A histidine on a helix of the target, the S23 ribosomal protein from Bacteria candidate phyla, marked the site where the starting nanobody was modelled. All structures and outcomes here were computed rather than measured, with each effect judged by comparing how the predicted interfaces scored.

Target sequence: MFDFEQFPVYQKSEHYYAQALKILSNPKIDKNLKDQLKRASLSIVLNIAEGAGKYAKNDKKNFYVISKGSVNECVAILRILKIEGLIAEESFKVCYDLLLEIAKMLSGLINSMIQGDNRK

Starting nanobody: EVKLVESGGGLVQPGGSLRLSCAASGSKFLFVLMGWYRQTPGKQRDLVADIDLNGFGSYGDSVKGRFTISRDNTKNTVYLQMNSLKPEDTAVYYCYGLFANGREYWGQGTQVTVSS

Backbone model:
Amino acid sequence: MFDFEQFPVYQKSEHYYAQALKILSNPKIDKNLKDQLKRASLSIVLNIAEGAGKYAKNDKKNFYVISKGSVNECVAILRILKIEGLIAEESFKVCYDLLLEIAKMLSGLINSMIQGDNRK
Amino acid sequence: EVKLVESGGGLVQPGGSLRLSCAASGSKFLFVLMGWYRQTPGKQRDLVADIDLNGFGSYGDSVKGRFTISRDNTKNTVYLQMNSLKPEDTAVYYCYGLFANGREYWGQGTQVTVSS
């Protein structure tokens, strides 16, 4: 088992990805929008894993920042699906709450990389 | 043919507990997401809880802290432990499964009635 597989934020991002697959099962959603949601959702997961594999804190931070940007992209797409009436309210809330928690965890990691730079 | 078979429903008093089970048959593959939805007459199915392959679960707001979802991947089975049951939990509970390719499966439903 690789170390990143045990990170709580990584595990939560995989769970969010499973929830995204459920949303993507709706055949009424435009294919381009499905592709965008899938790419952004996968980007959250992959950038956490890649950041965990970096040695330098600044390199780790950069990947976690990219992952957090992908969280925002997912939220925006989910809000568009809500506007279009293509996502159930409870499914939206489950994904939104997961993404919010992931964003909080990523912010904590990013901040620890900045404060850790002041270490010796 | 892939089938989801629920068990464990029934009549229970307020404050009581029930454990639902749902076994998948006819599939060599595990569902990436399994879970439970419930429906009262005249309403849409609402998420109760779901759980991914790694055991990470999500819960509807009305059941958080009272219900616990779990799964046994060796038996392709999902469980719902329902504690502190309320009359508002009365519904037909449906097992749900999602494969990675987006195919969804539903059970036939099991009645849970919470009444004194």

Numbering runs sequentially along each chain and follows no antibody scheme. The histidine, target H15, met D52, F56 and S58 of the binder's CDR2, while binder D50 and N54 hydrogen-bonded to target Q19 and E14, respectively. Two helical turns along, target K22 lay among binder L33, Y37, Y96 and L98. Each step made one mutation in the best design so far, called the reference.

Step 1, L33W in CDR1, scored far below the reference. The leucine had rested against target K22, and with tryptophan the nanobody could not be placed reliably. The large indole probably needed more room than this position offered.

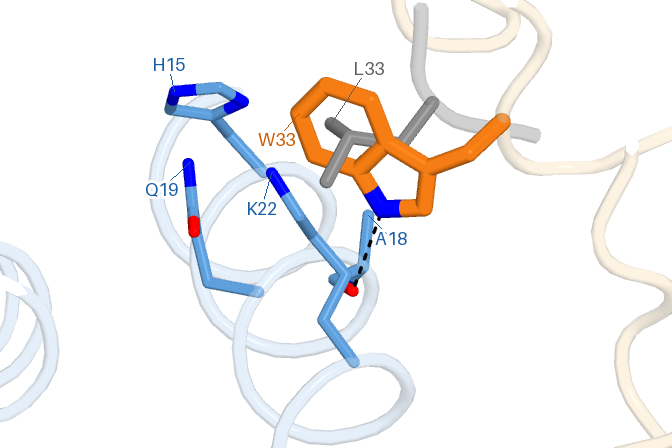
L33W beside target H15, A18, Q19 and K22, with the old side chain in gray, the new one in orange and target residues in blue. Throughout, dashed lines are the polar contacts of just the one model drawn; the discussion ignores those that don't recur across predictions.

Step 2, F56L in CDR2, was predicted to boost binding and became the reference. Leucine lay against target H15, as phenylalanine had, and its backbone also formed a hydrogen bond to that histidine. Removing the rigid ring may have let the loop settle more favorably on the helix.

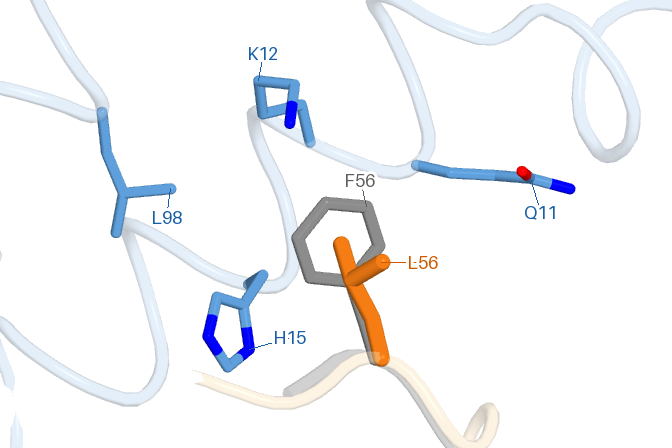
F56L with target Q11, K12, H15 and L98.

In step 3, L33H made predicted binding much weaker. Leucine's packing against target K22 gave way to a complex with no dependable arrangement. A polar ring was presumably a poor substitute for an aliphatic side chain beside the lysine's hydrocarbon stem.

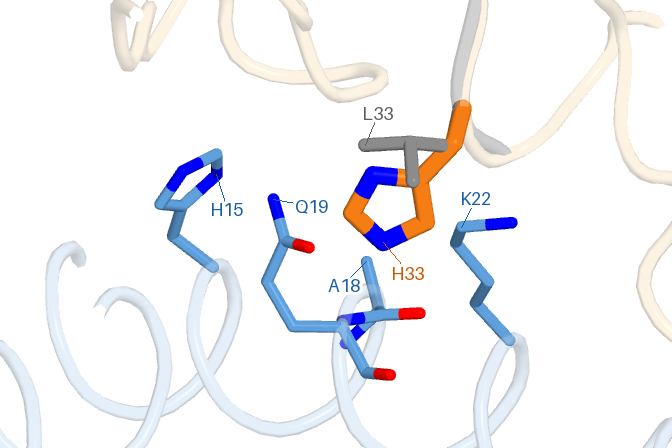
L33H laid onto the earlier design's pose, near target H15, A18, Q19 and K22.

Step 4, S58T in CDR2, scored about level with the reference and was not kept. Threonine preserved serine's hydrogen bond to target H15 and added contact with target V94, while binder E104 lost its packing against target S25. The shared hydroxyl plausibly explained the tolerance, and the extra methyl brought no net benefit.

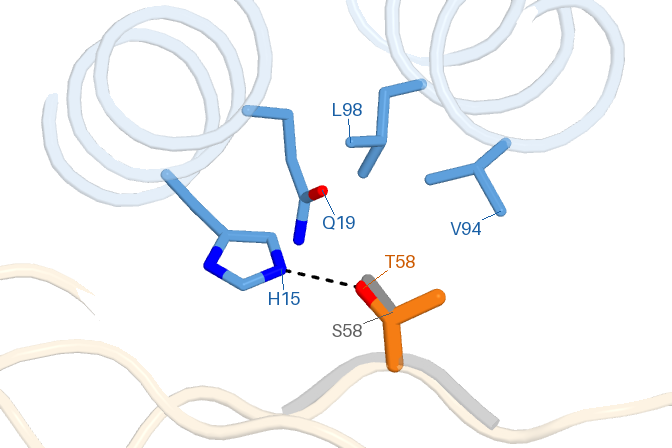
S58T among target H15, Q19, V94 and L98.

In step 5, G57A in CDR2 left predicted binding essentially unchanged, so glycine stayed. Both residues only grazed target H15. There seemed to be room for a methyl group, but little for it to do.

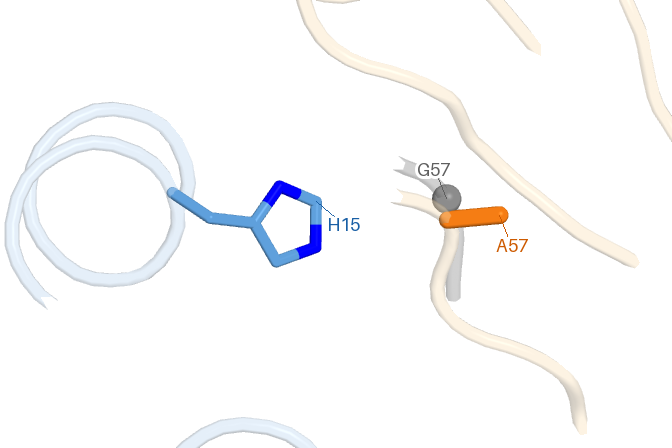
G57A next to target H15.

Step 6, L56V, scored below the reference. Valine retained both the packing against target H15 and the backbone hydrogen bond to it, so the contacts did not explain the drop. A shorter side chain that branches next to the backbone may have fitted less snugly.

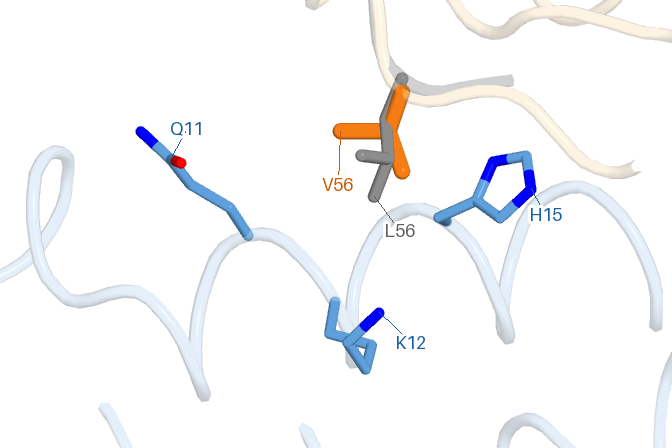
L56V with target Q11, K12 and H15.

Step 7, L98Y in the binder's CDR3, was predicted to diminish binding sharply. Tyrosine kept leucine's contacts with target L21 and K22, hydrogen-bonded to the L21 backbone and reached target S25, which binder E104 no longer touched. The added contacts did not account for the result, though accommodating the longer ring could have strained the surrounding fit.

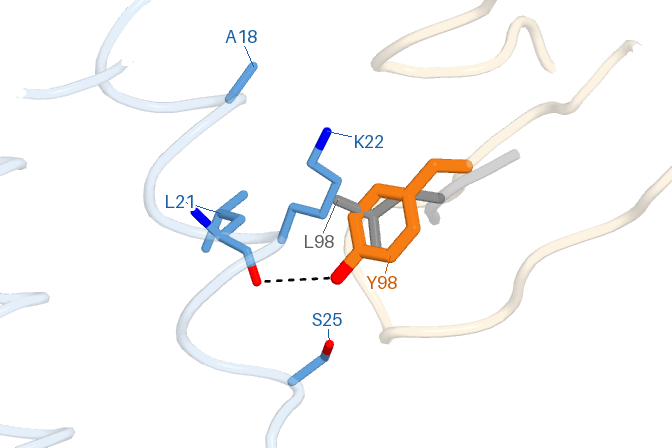
Binder L98Y facing target A18, L21, K22 and S25.

In step 8, R103E in CDR3 scored much like the reference and was not carried forward. Neither side chain held a lasting contact with the target, which probably explained why reversing the charge mattered so little. Binder E104 again came away from target S25, suggesting that this contact was dispensable.

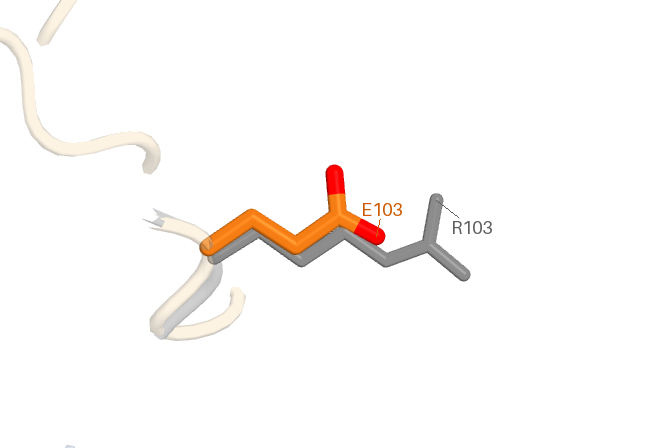
R103E, with no target residue close enough to be drawn.

With S58D in step 9, predicted binding was far weaker. Serine had hydrogen-bonded to target H15, whereas aspartate bonded to both H15 and Q19 and also leaned on the histidine. The cost of partly burying a negative charge close to binder D50 and D52 may have outweighed those additions.

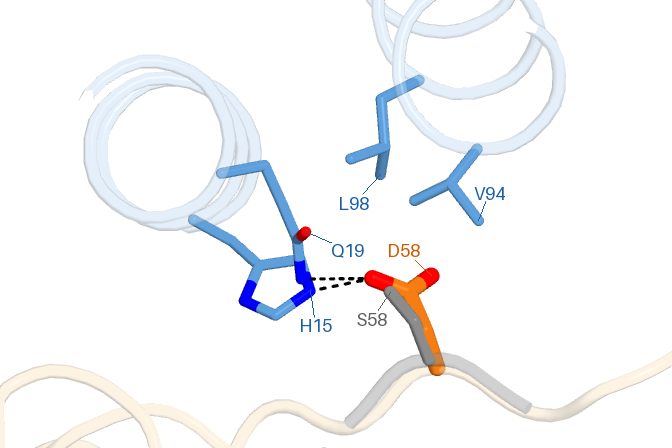
S58D with target H15, Q19, V94 and L98.

Step 10, D52A in CDR2, made no appreciable difference to predicted binding, and the reference stood. Alanine still touched target H15 but could not form aspartate's hydrogen bond, and the bond from the binder's L56 backbone to H15 also disappeared. Binder N54 switched its hydrogen bond from target E14 to the backbone of target Q11. Shedding a negative charge near E14 may have offset the lost bonds.

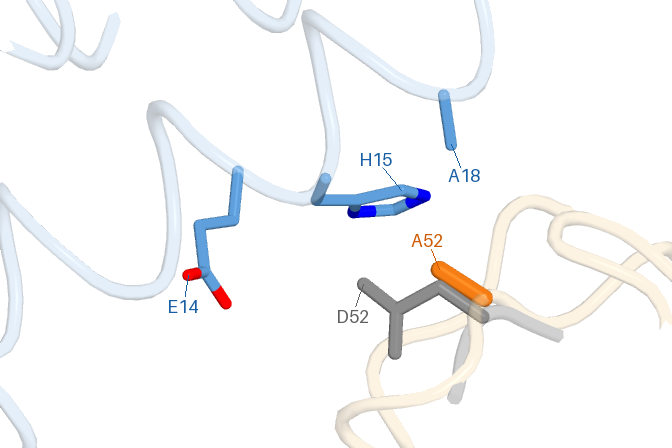
D52A beside target E14, H15 and A18.

Step 11, Y96R in CDR3, scored far below the reference. Tyrosine had lain against target K22, and the arginine variant had no trustworthy placement. The likely cause was the exchange of an aromatic surface, well suited to lysine, for a second positive charge.

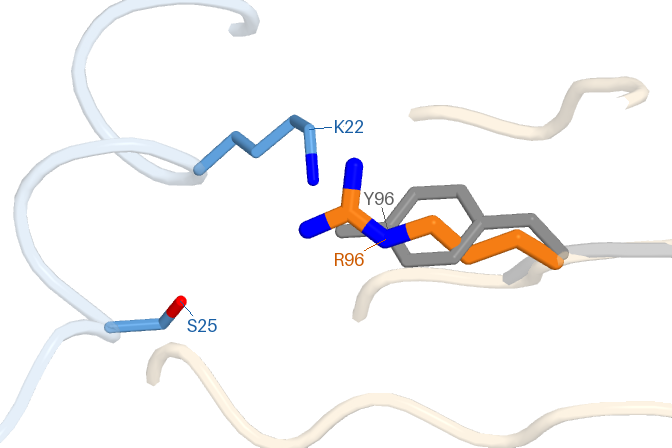
Y96R laid onto the earlier design's pose, near target K22 and S25.

In step 12, G57R was predicted to diminish binding. Arginine made only glancing contact with target H15, as glycine had, and neighboring binder L56 lost its backbone hydrogen bond to that residue. A large side chain may have disturbed the loop without finding a partner of its own.

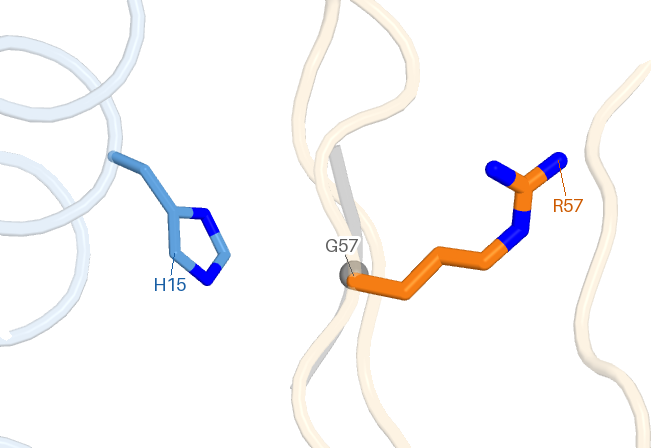
G57R next to target H15.

Step 13, G57H, gave weaker predicted binding. Contact with target H15 was marginal before and after, leaving no clear explanation at the interface. Taken with alanine and arginine, the result suggested that this position tolerated only small residues.

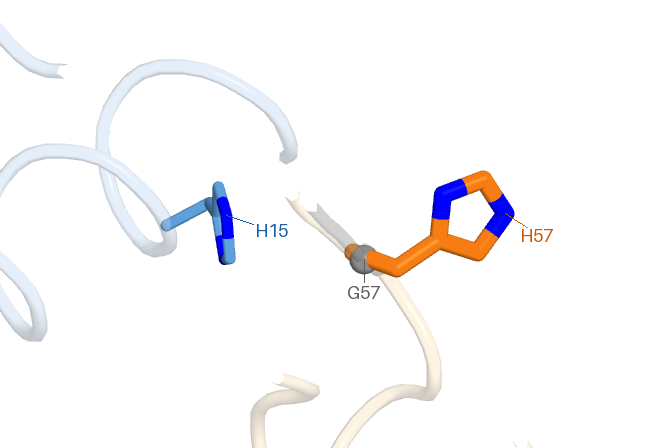
G57H alongside target H15.

In step 14, S58E was predicted to diminish binding greatly. Serine's hydroxyl had bonded to target H15, and with glutamate no convincing binding arrangement emerged. As with aspartate, a carboxylate appeared ill suited to this position, and the longer side chain may have added crowding.

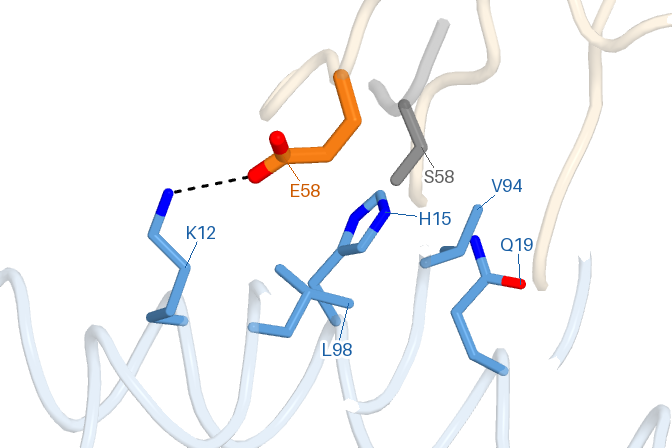
S58E among target K12, H15, Q19, V94 and L98.

Step 15, D52S, scored above the reference and was carried forward with F56L. Serine maintained aspartate's hydrogen bond and packing with target H15, while binder N54 gained a bond to the target Q11 backbone without giving up E14. Like alanine, serine removed a charge near E14, but it could still bond to the histidine, which plausibly made the difference.

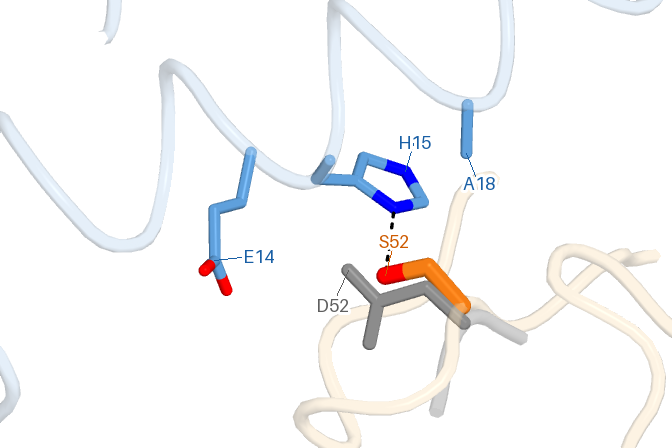
D52S beside target E14, H15 and A18.

With L53T in CDR2 at step 16, predicted binding was stronger, and the mutation joined the reference. Neither leucine nor threonine touched the target consistently, so direct contacts did not explain the gain. A smaller, more polar residue may have favored a useful loop shape between binder S52 and N54.

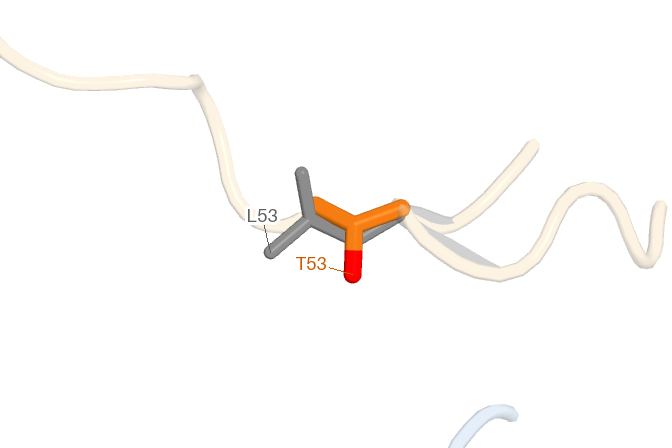
L53T, with no target residue near enough to be shown.

Step 17, S58V, scored below the reference. Valine traded serine's hydrogen bond to target H15 for packing against target H15 and L98. Elsewhere, binder L33 moved from target K22 to H15 and A18, and binder L47 met target V94. Binder Y37 lost its hydrogen bond to K22, and L56 its packing against H15. Because the similarly shaped threonine had been tolerated in an earlier reference, the missing hydroxyl was a likely cause of this shift.

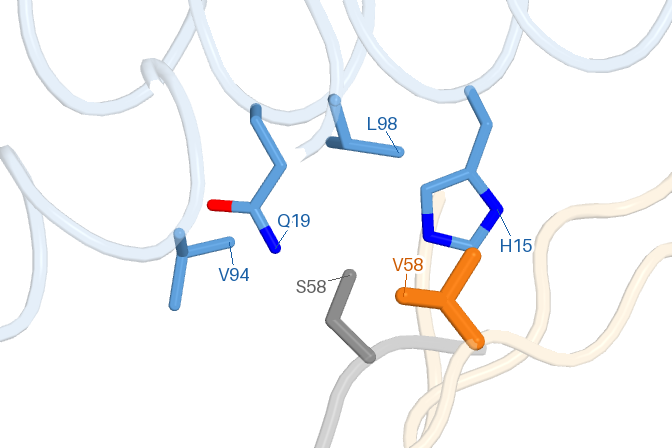
S58V with target H15, Q19, V94 and L98.

In step 18, L33Q made predicted binding far weaker. Leucine by then rested against both target Q19 and K22, whereas the glutamine variant could not be positioned with any certainty. Together with tryptophan and histidine, this pointed to a need for both modest size and nonpolar character.

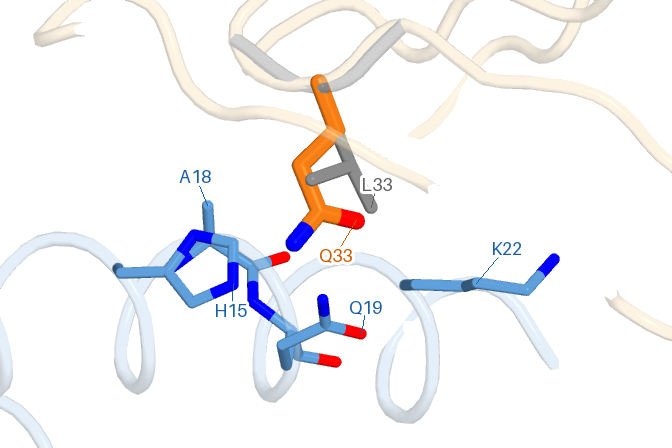
L33Q laid onto the earlier design's pose, near target H15, A18, Q19 and K22.

The best design overall was the reference from step 16, carrying F56L, D52S and L53T, all in CDR2. It scored far above the starting nanobody, and its interface was predicted with confidence.

Final nanobody: EVKLVESGGGLVQPGGSLRLSCAASGSKFLFVLMGWYRQTPGKQRDLVADISTNGLGSYGDSVKGRFTISRDNTKNTVYLQMNSLKPEDTAVYYCYGLFANGREYWGQGTQVTVSS

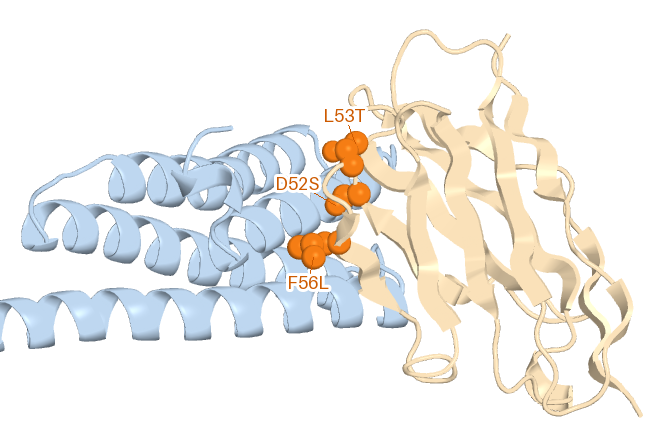
The whole final complex, with the target in pale blue, the binder in pale orange and the side chains that differ from the start as orange spheres.

The predictions favored a binder that held both target H15 and K22. Around H15, they preferred small, neutral hydroxyl side chains at binder positions 52 and 58, glycine or alanine at 57, and leucine at 56, which in the final design also covered target Q11 and K12. Threonine was preferred to leucine at 53 despite having no steady partner. Binder D50 and N54 supplied flanking hydrogen bonds but were never varied.

Around K22, the predictions favored leucine at binder positions 33 and 98 and tyrosine at 96. In the final model these packed against the lysine, while binder Y37 and Y96 hydrogen-bonded to it and E104 formed a salt bridge. Two like-charge pairs remained untested, binder D46 near target E90 and binder K64 near target K93.

The predictions argued against bulky or polar residues at binder position 33, valine at 56, large side chains at 57, acidic residues or valine at 58, arginine at 96 and tyrosine at 98. Extra contacts alone were a poor guide, and predicted binding was strongest with compact, uncharged side chains around the histidine and the packing around the lysine left intact.